The target is a SnoaL-like domain-containing protein: MVDDQVSRNLKGMDDLDFTGWNRADWDGVFAHHHTDDVLVDWKGQPPTRGVREHIDAMKAYVASVGGTPPQITSHPIAFGSGEWTCVIGEFEGGGRMVTVAKWHDGAIAEEYIWA

The starting antibody Fv, numbered sequentially along each chain, was: VH: QVQLQQSGPRLVRPSQTLSLTCAISGDSITKSGSLWSWIRQSPSRGLEWLGRTIVFFFGSNDYAVSVKSRITVNPDTSRNQFTLQLNSVTPEDTALYYCARQDVTKSGAVLPFEYWGQGTLVTVSS VL: QSALTQPASVSGSPGQSITISCTGTSSDGVGYNSVSWYQQHPDKAPKVLLYEVSKRPSGVSSRFSGSKSGNTASLTISGLQAEDQADYHCSSRAGKGHWVFGGGTKLTVL

All structures and binding effects here are computed, so take them as plausible guesses rather than measurements.

The first variant put glutamate in place of VH Phe57, a CDR-H2 residue that lay against the target's Trp42, Ala57, Met58 and Tyr61 and made a backbone hydrogen bond to its Gln45. The swap was predicted to leave the antibody far less able to bind. No reliable bound arrangement emerged, probably because a charged carboxylate is costly to bury among such largely nonpolar side chains.

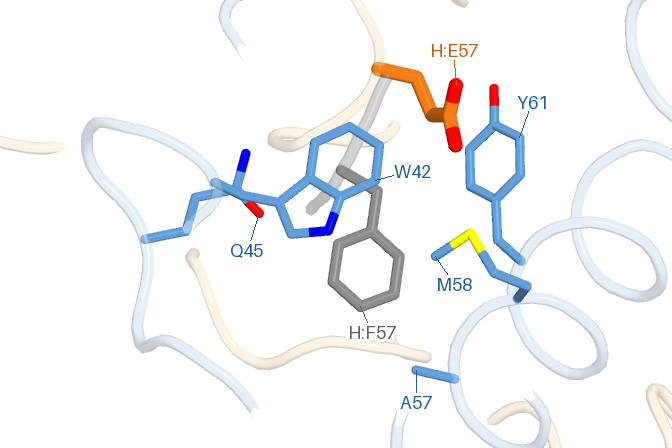
Glutamate (orange) in place of VH Phe57 (gray), overlaid on the earlier pose, with target Trp42, Gln45, Ala57, Met58 and Tyr61 in blue. Each close-up shows one of several predicted models, with close polar atoms joined by dashes; the text follows the consensus of the predictions, so the two can differ.

Next came methionine in place of VH Arg52 in CDR-H2, with leucine in place of VH Val104 in CDR-H3. The arginine had grazed target Ser64 and Val65, while the valine sat against Ala60 and Ser64 on the same helix. In the prediction, this variant performed far worse than the starting design. Its placement was uncertain. Leucine may have been too long to fit beside the helix, though losing the arginine could also have mattered.

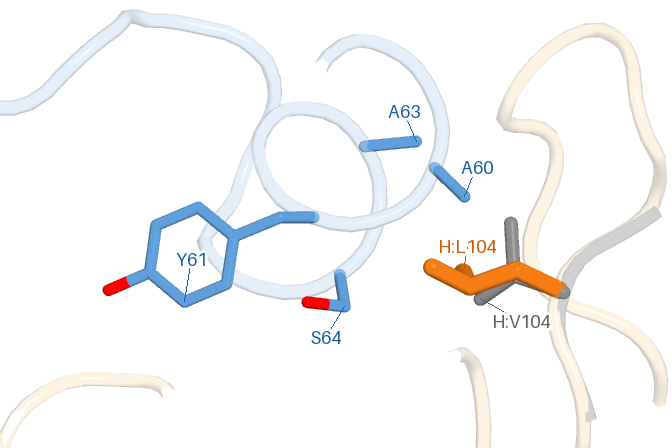
Leucine in place of VH Val104, overlaid on the earlier pose beside target Ala60, Tyr61, Ala63 and Ser64.

Another variant combined asparagine in place of VH Thr30 with leucine in place of VH Phe58. Thr30, in CDR-H1, had no consistent contact, whereas Phe58, in CDR-H2, nestled among target Trp21, Trp42, Tyr61, Phe91 and Met97. Modelled binding fell far below that of the best design so far. The complex was too uncertain to interpret. A smaller side chain may have cost contact that this version of the antibody needed, but neither swap was tested alone.

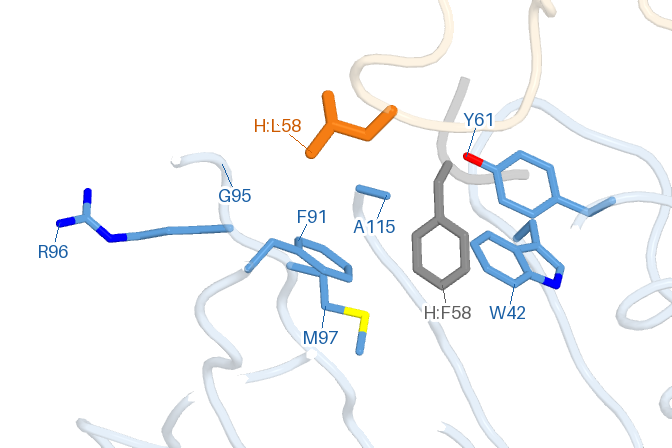
Leucine in place of VH Phe58, overlaid on the earlier pose among target Trp42, Tyr61, Phe91 and Met97.

Tryptophan in place of VH Phe58 was then paired with tryptophan in place of VH Val110. The phenylalanine had occupied that aromatic pocket, and the CDR-H3 valine had only brushed target Ala63. The pair was expected to leave the antibody much less able to bind. There was no dependable pose. Tryptophan is bulkier than either original residue, so crowding at either site was plausible.

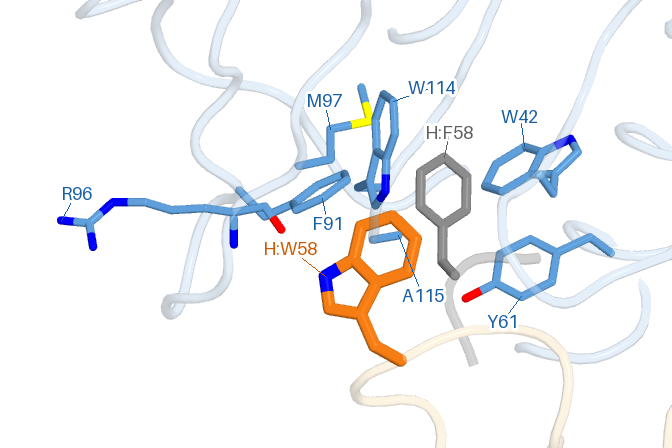
Tryptophan in place of VH Phe58, overlaid on the earlier pose among target Trp42, Tyr61, Phe91, Met97 and Trp114.

In CDR-L3, tyrosine went in place of VL Arg93, which had lightly touched target Ala63 and Gly66. This variant's predicted performance was about on par with the best design so far, and it was not carried forward. The tyrosine just skimmed Gly66, suggesting that neither the charge nor the ring contributed much at this edge of the interface.

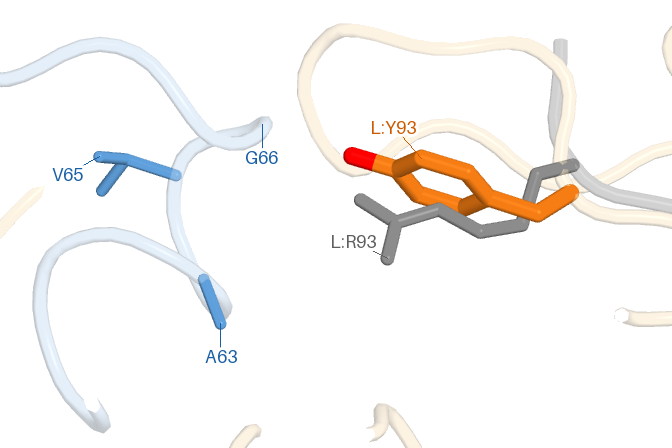
Tyrosine in place of VL Arg93, near target Ala63, Val65 and Gly66.

The next variant had leucine in place of VH Phe58 and glycine in place of VL Lys96. Phe58 had filled the target's aromatic pocket, while the CDR-L3 lysine made glancing contact with target Gly66. Computed binding was far worse than for the best design so far. The antibody found no clear position on the target. Reduced pocket contact, a more flexible CDR-L3 or both could have been responsible.

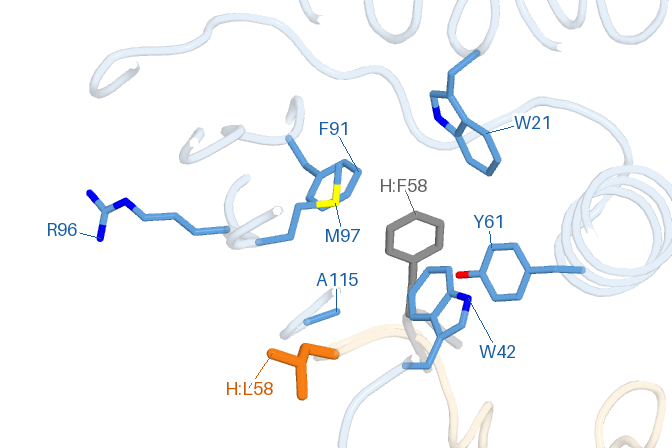
Leucine in place of VH Phe58, overlaid on the earlier pose among target Trp21, Trp42, Tyr61 and Phe91.

Leucine was tried in place of VH Gly108, a CDR-H3 residue that only just reached target Ala63. This swap was predicted to make the antibody a much poorer binder. No trustworthy complex resulted. Glycine fits tight spaces and allows unusual backbone angles, so leucine may have crowded the target helix or distorted the CDR.

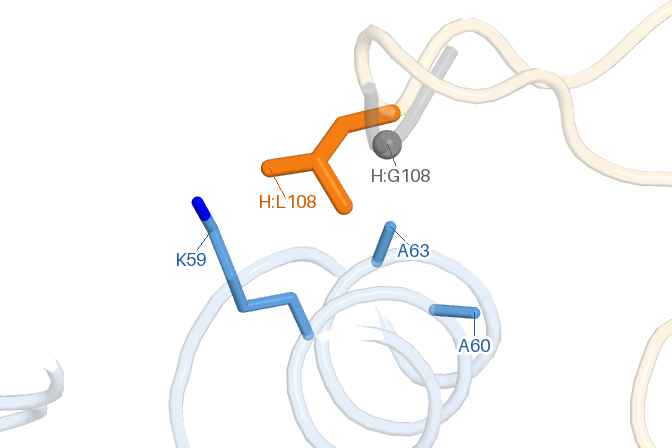
Leucine in place of VH Gly108, overlaid on the earlier pose beside target Lys59, Ala60 and Ala63.

Threonine in place of VH Leu35 came together with tryptophan in place of VH Thr105. The CDR-H1 leucine had rested on target Ser64, and the CDR-H3 threonine had grazed target Ala60. As modelled, the variant performed far worse than the best design so far. Its contacts could not be read with confidence. A smaller, more polar residue at 35 might have weakened packing, or the large ring at 105 might have got in the way.

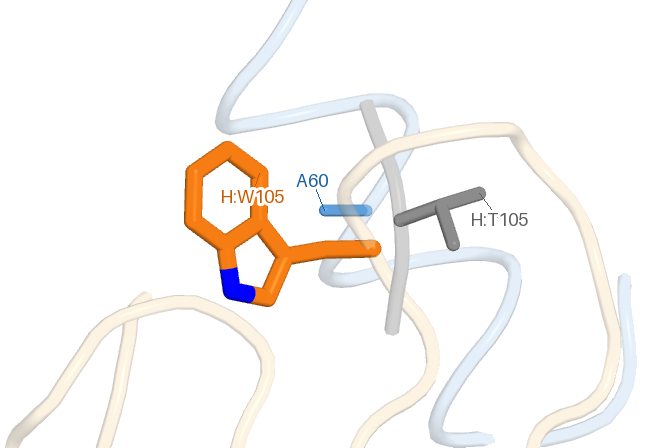
Tryptophan in place of VH Thr105, overlaid on the earlier pose beside target Ala60.

Back in CDR-H2, leucine went in place of VH Phe56, which had leaned on target Tyr61. Predicted binding came out far below that of the best design so far. No convincing pose was found. Since leucine is also hydrophobic, the loss suggested that the flat ring itself mattered, either against Tyr61 or in shaping the CDR.

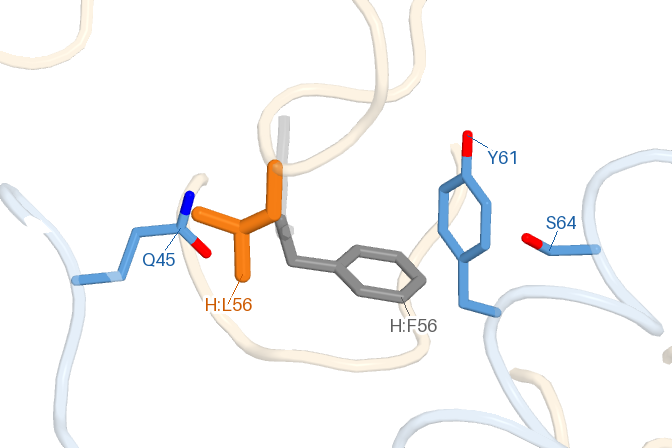
Leucine in place of VH Phe56, overlaid on the earlier pose near target Gln45, Tyr61 and Ser64.

Isoleucine was then tried in place of VH Leu35, the CDR-H1 residue resting on target Ser64. The swap was expected to leave the antibody better able to bind, and this became the best design so far. Ile35 kept the Ser64 contact, and VH Phe56 gained one with target Ala60. Isoleucine branches closer to the backbone than leucine, which may have settled the neighboring CDR-H2 against the helix.

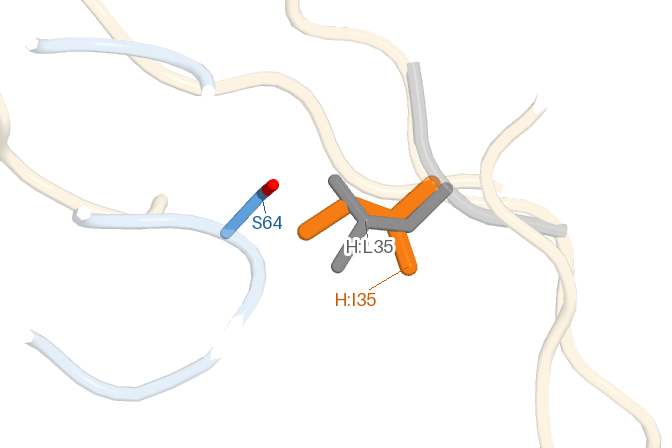
Isoleucine in place of VH Leu35, beside target Ser64.

With Ile35 retained, the next variant put leucine in place of VH Phe58 and aspartate in place of VL Gly31. Phe58 here touched target Trp21, Trp42, Tyr61, Phe91, Met97 and Ala115, while the CDR-L1 glycine had no lasting contact. In the prediction, this variant outperformed the best design so far, and both swaps were kept.

Leu58 held on to the aromatic partners but lost Met97 and Ala115, and Asp31 formed no stable contact, so the contacts did not explain the gain. Leucine at 58 had appeared in two much poorer variants, which suggested that its effect depended on context, perhaps on Ile35 or on the accompanying swap.

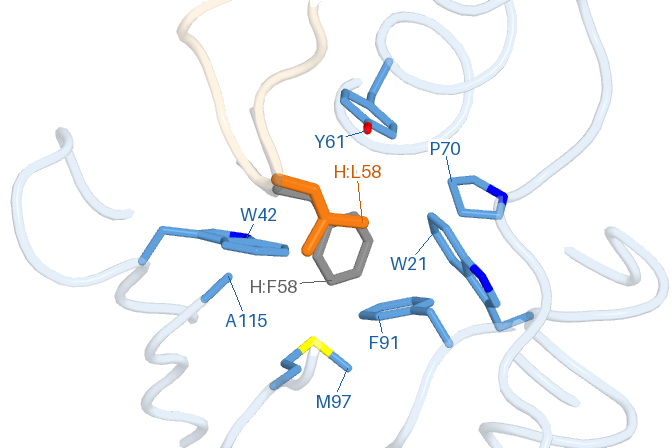
Leucine in place of VH Phe58, among target Trp21, Trp42, Tyr61, Pro70 and Phe91.

On that design, phenylalanine went in place of VH Val104, which sat against target Ala60 and Ser64. Modelled binding was far worse than for the best design so far. The bound position became uncertain. As in the earlier variant carrying leucine here, a larger side chain probably lacked room so close to the helix.

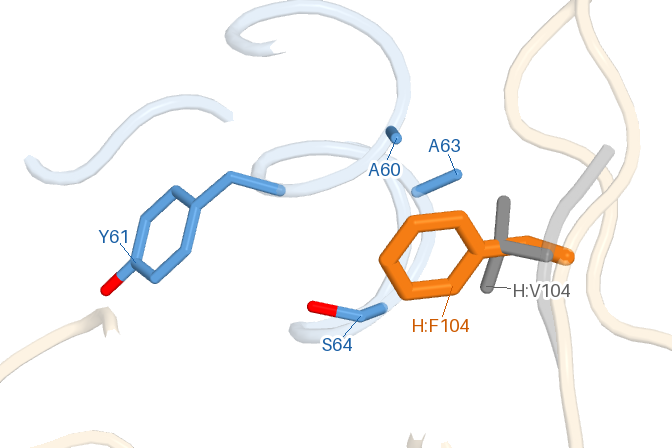
Phenylalanine in place of VH Val104, overlaid on the earlier pose beside target Ala60, Tyr61, Ala63 and Ser64.

Histidine was tried in place of VH Ile54, a CDR-H2 residue pressed against target Tyr61, Ser64 and Val65. This was predicted to leave the antibody far less able to bind. The new contacts could not be trusted, but a flat, polar ring was likely a poor substitute for a branched hydrocarbon on this face of the helix.

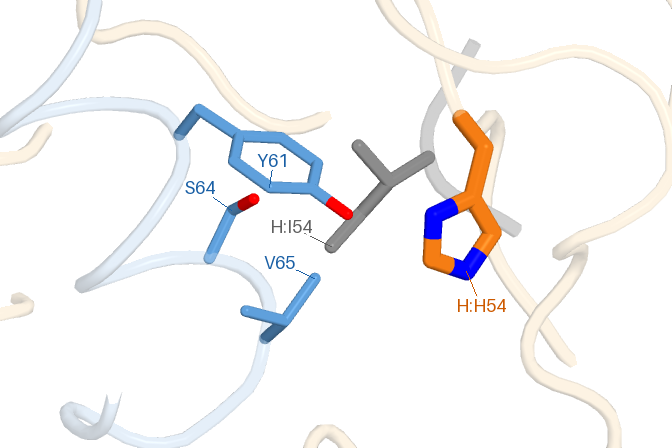
Histidine in place of VH Ile54, near target Tyr61, Ser64 and Val65.

Tyrosine then went in place of VH Phe57, which still lay against target Trp42, Ala57, Met58 and Tyr61 with a backbone hydrogen bond to Gln45. This variant was computed to perform better than the best design so far, and the swap was kept. Tyr57 retained the ring's neighbors and packed against Gln45, although the hydrogen bond was no longer seen, and VH Leu58 gained contact with target Pro70. Tyrosine probably preserved the aromatic fit while its hydroxyl suited the more polar rim of the patch.

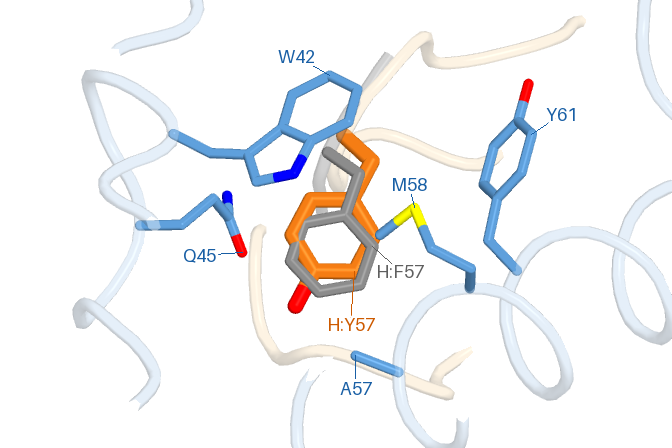
Tyrosine in place of VH Phe57, among target Trp42, Gln45, Ala57, Met58 and Tyr61.

That variant was the best overall. It carried VH Ile35, Tyr57 and Leu58 plus VL Asp31, had a confidently modelled interface and was predicted to bind far better than the start. Its sequence was: VH: QVQLQQSGPRLVRPSQTLSLTCAISGDSITKSGSIWSWIRQSPSRGLEWLGRTIVFYLGSNDYAVSVKSRITVNPDTSRNQFTLQLNSVTPEDTALYYCARQDVTKSGAVLPFEYWGQGTLVTVSS VL: QSALTQPASVSGSPGQSITISCTGTSSDGVDYNSVSWYQQHPDKAPKVLLYEVSKRPSGVSSRFSGSKSGNTASLTISGLQAEDQADYHCSSRAGKGHWVFGGGTKLTVL

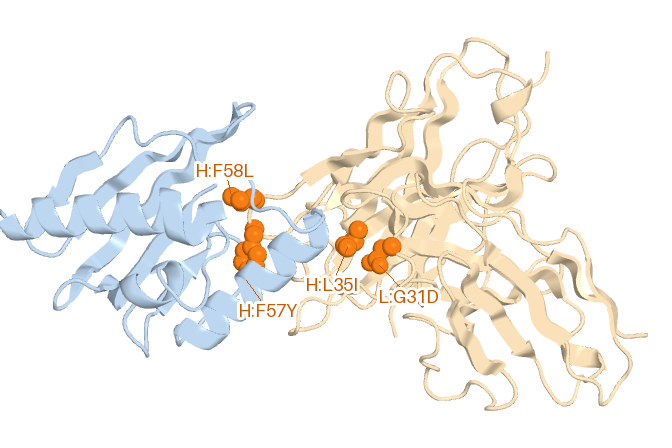
The whole final complex, with the target in pale blue, the antibody in pale orange and side chains that differ from the start as orange spheres.

For this target, the predictions favored a hydrophobic CDR-H2 gathered around target Tyr61. In VH, that meant a branched nonpolar residue at 54, an aromatic ring at 56, and another at 57, where tyrosine beat phenylalanine. VH 58 reached the pocket lined by target Trp21, Trp42, Tyr61 and Phe91 with phenylalanine or, alongside VH Ile35 and VL Asp31, leucine. The backbone of VH Gly59 added a hydrogen bond to Tyr61.

Along the target helix from Ala60 to Ser64, the predictions favored compact side chains, namely VH Ile35, Val104 and Val110, with glycine kept at 108. VL played a smaller direct part, with its Lys96 hydrogen bonding to target Thr68 in the final model. The clearest things to avoid were a negative charge at VH 57, histidine at VH 54, losing the ring at VH 56, and extra bulk at VH 104 or 108.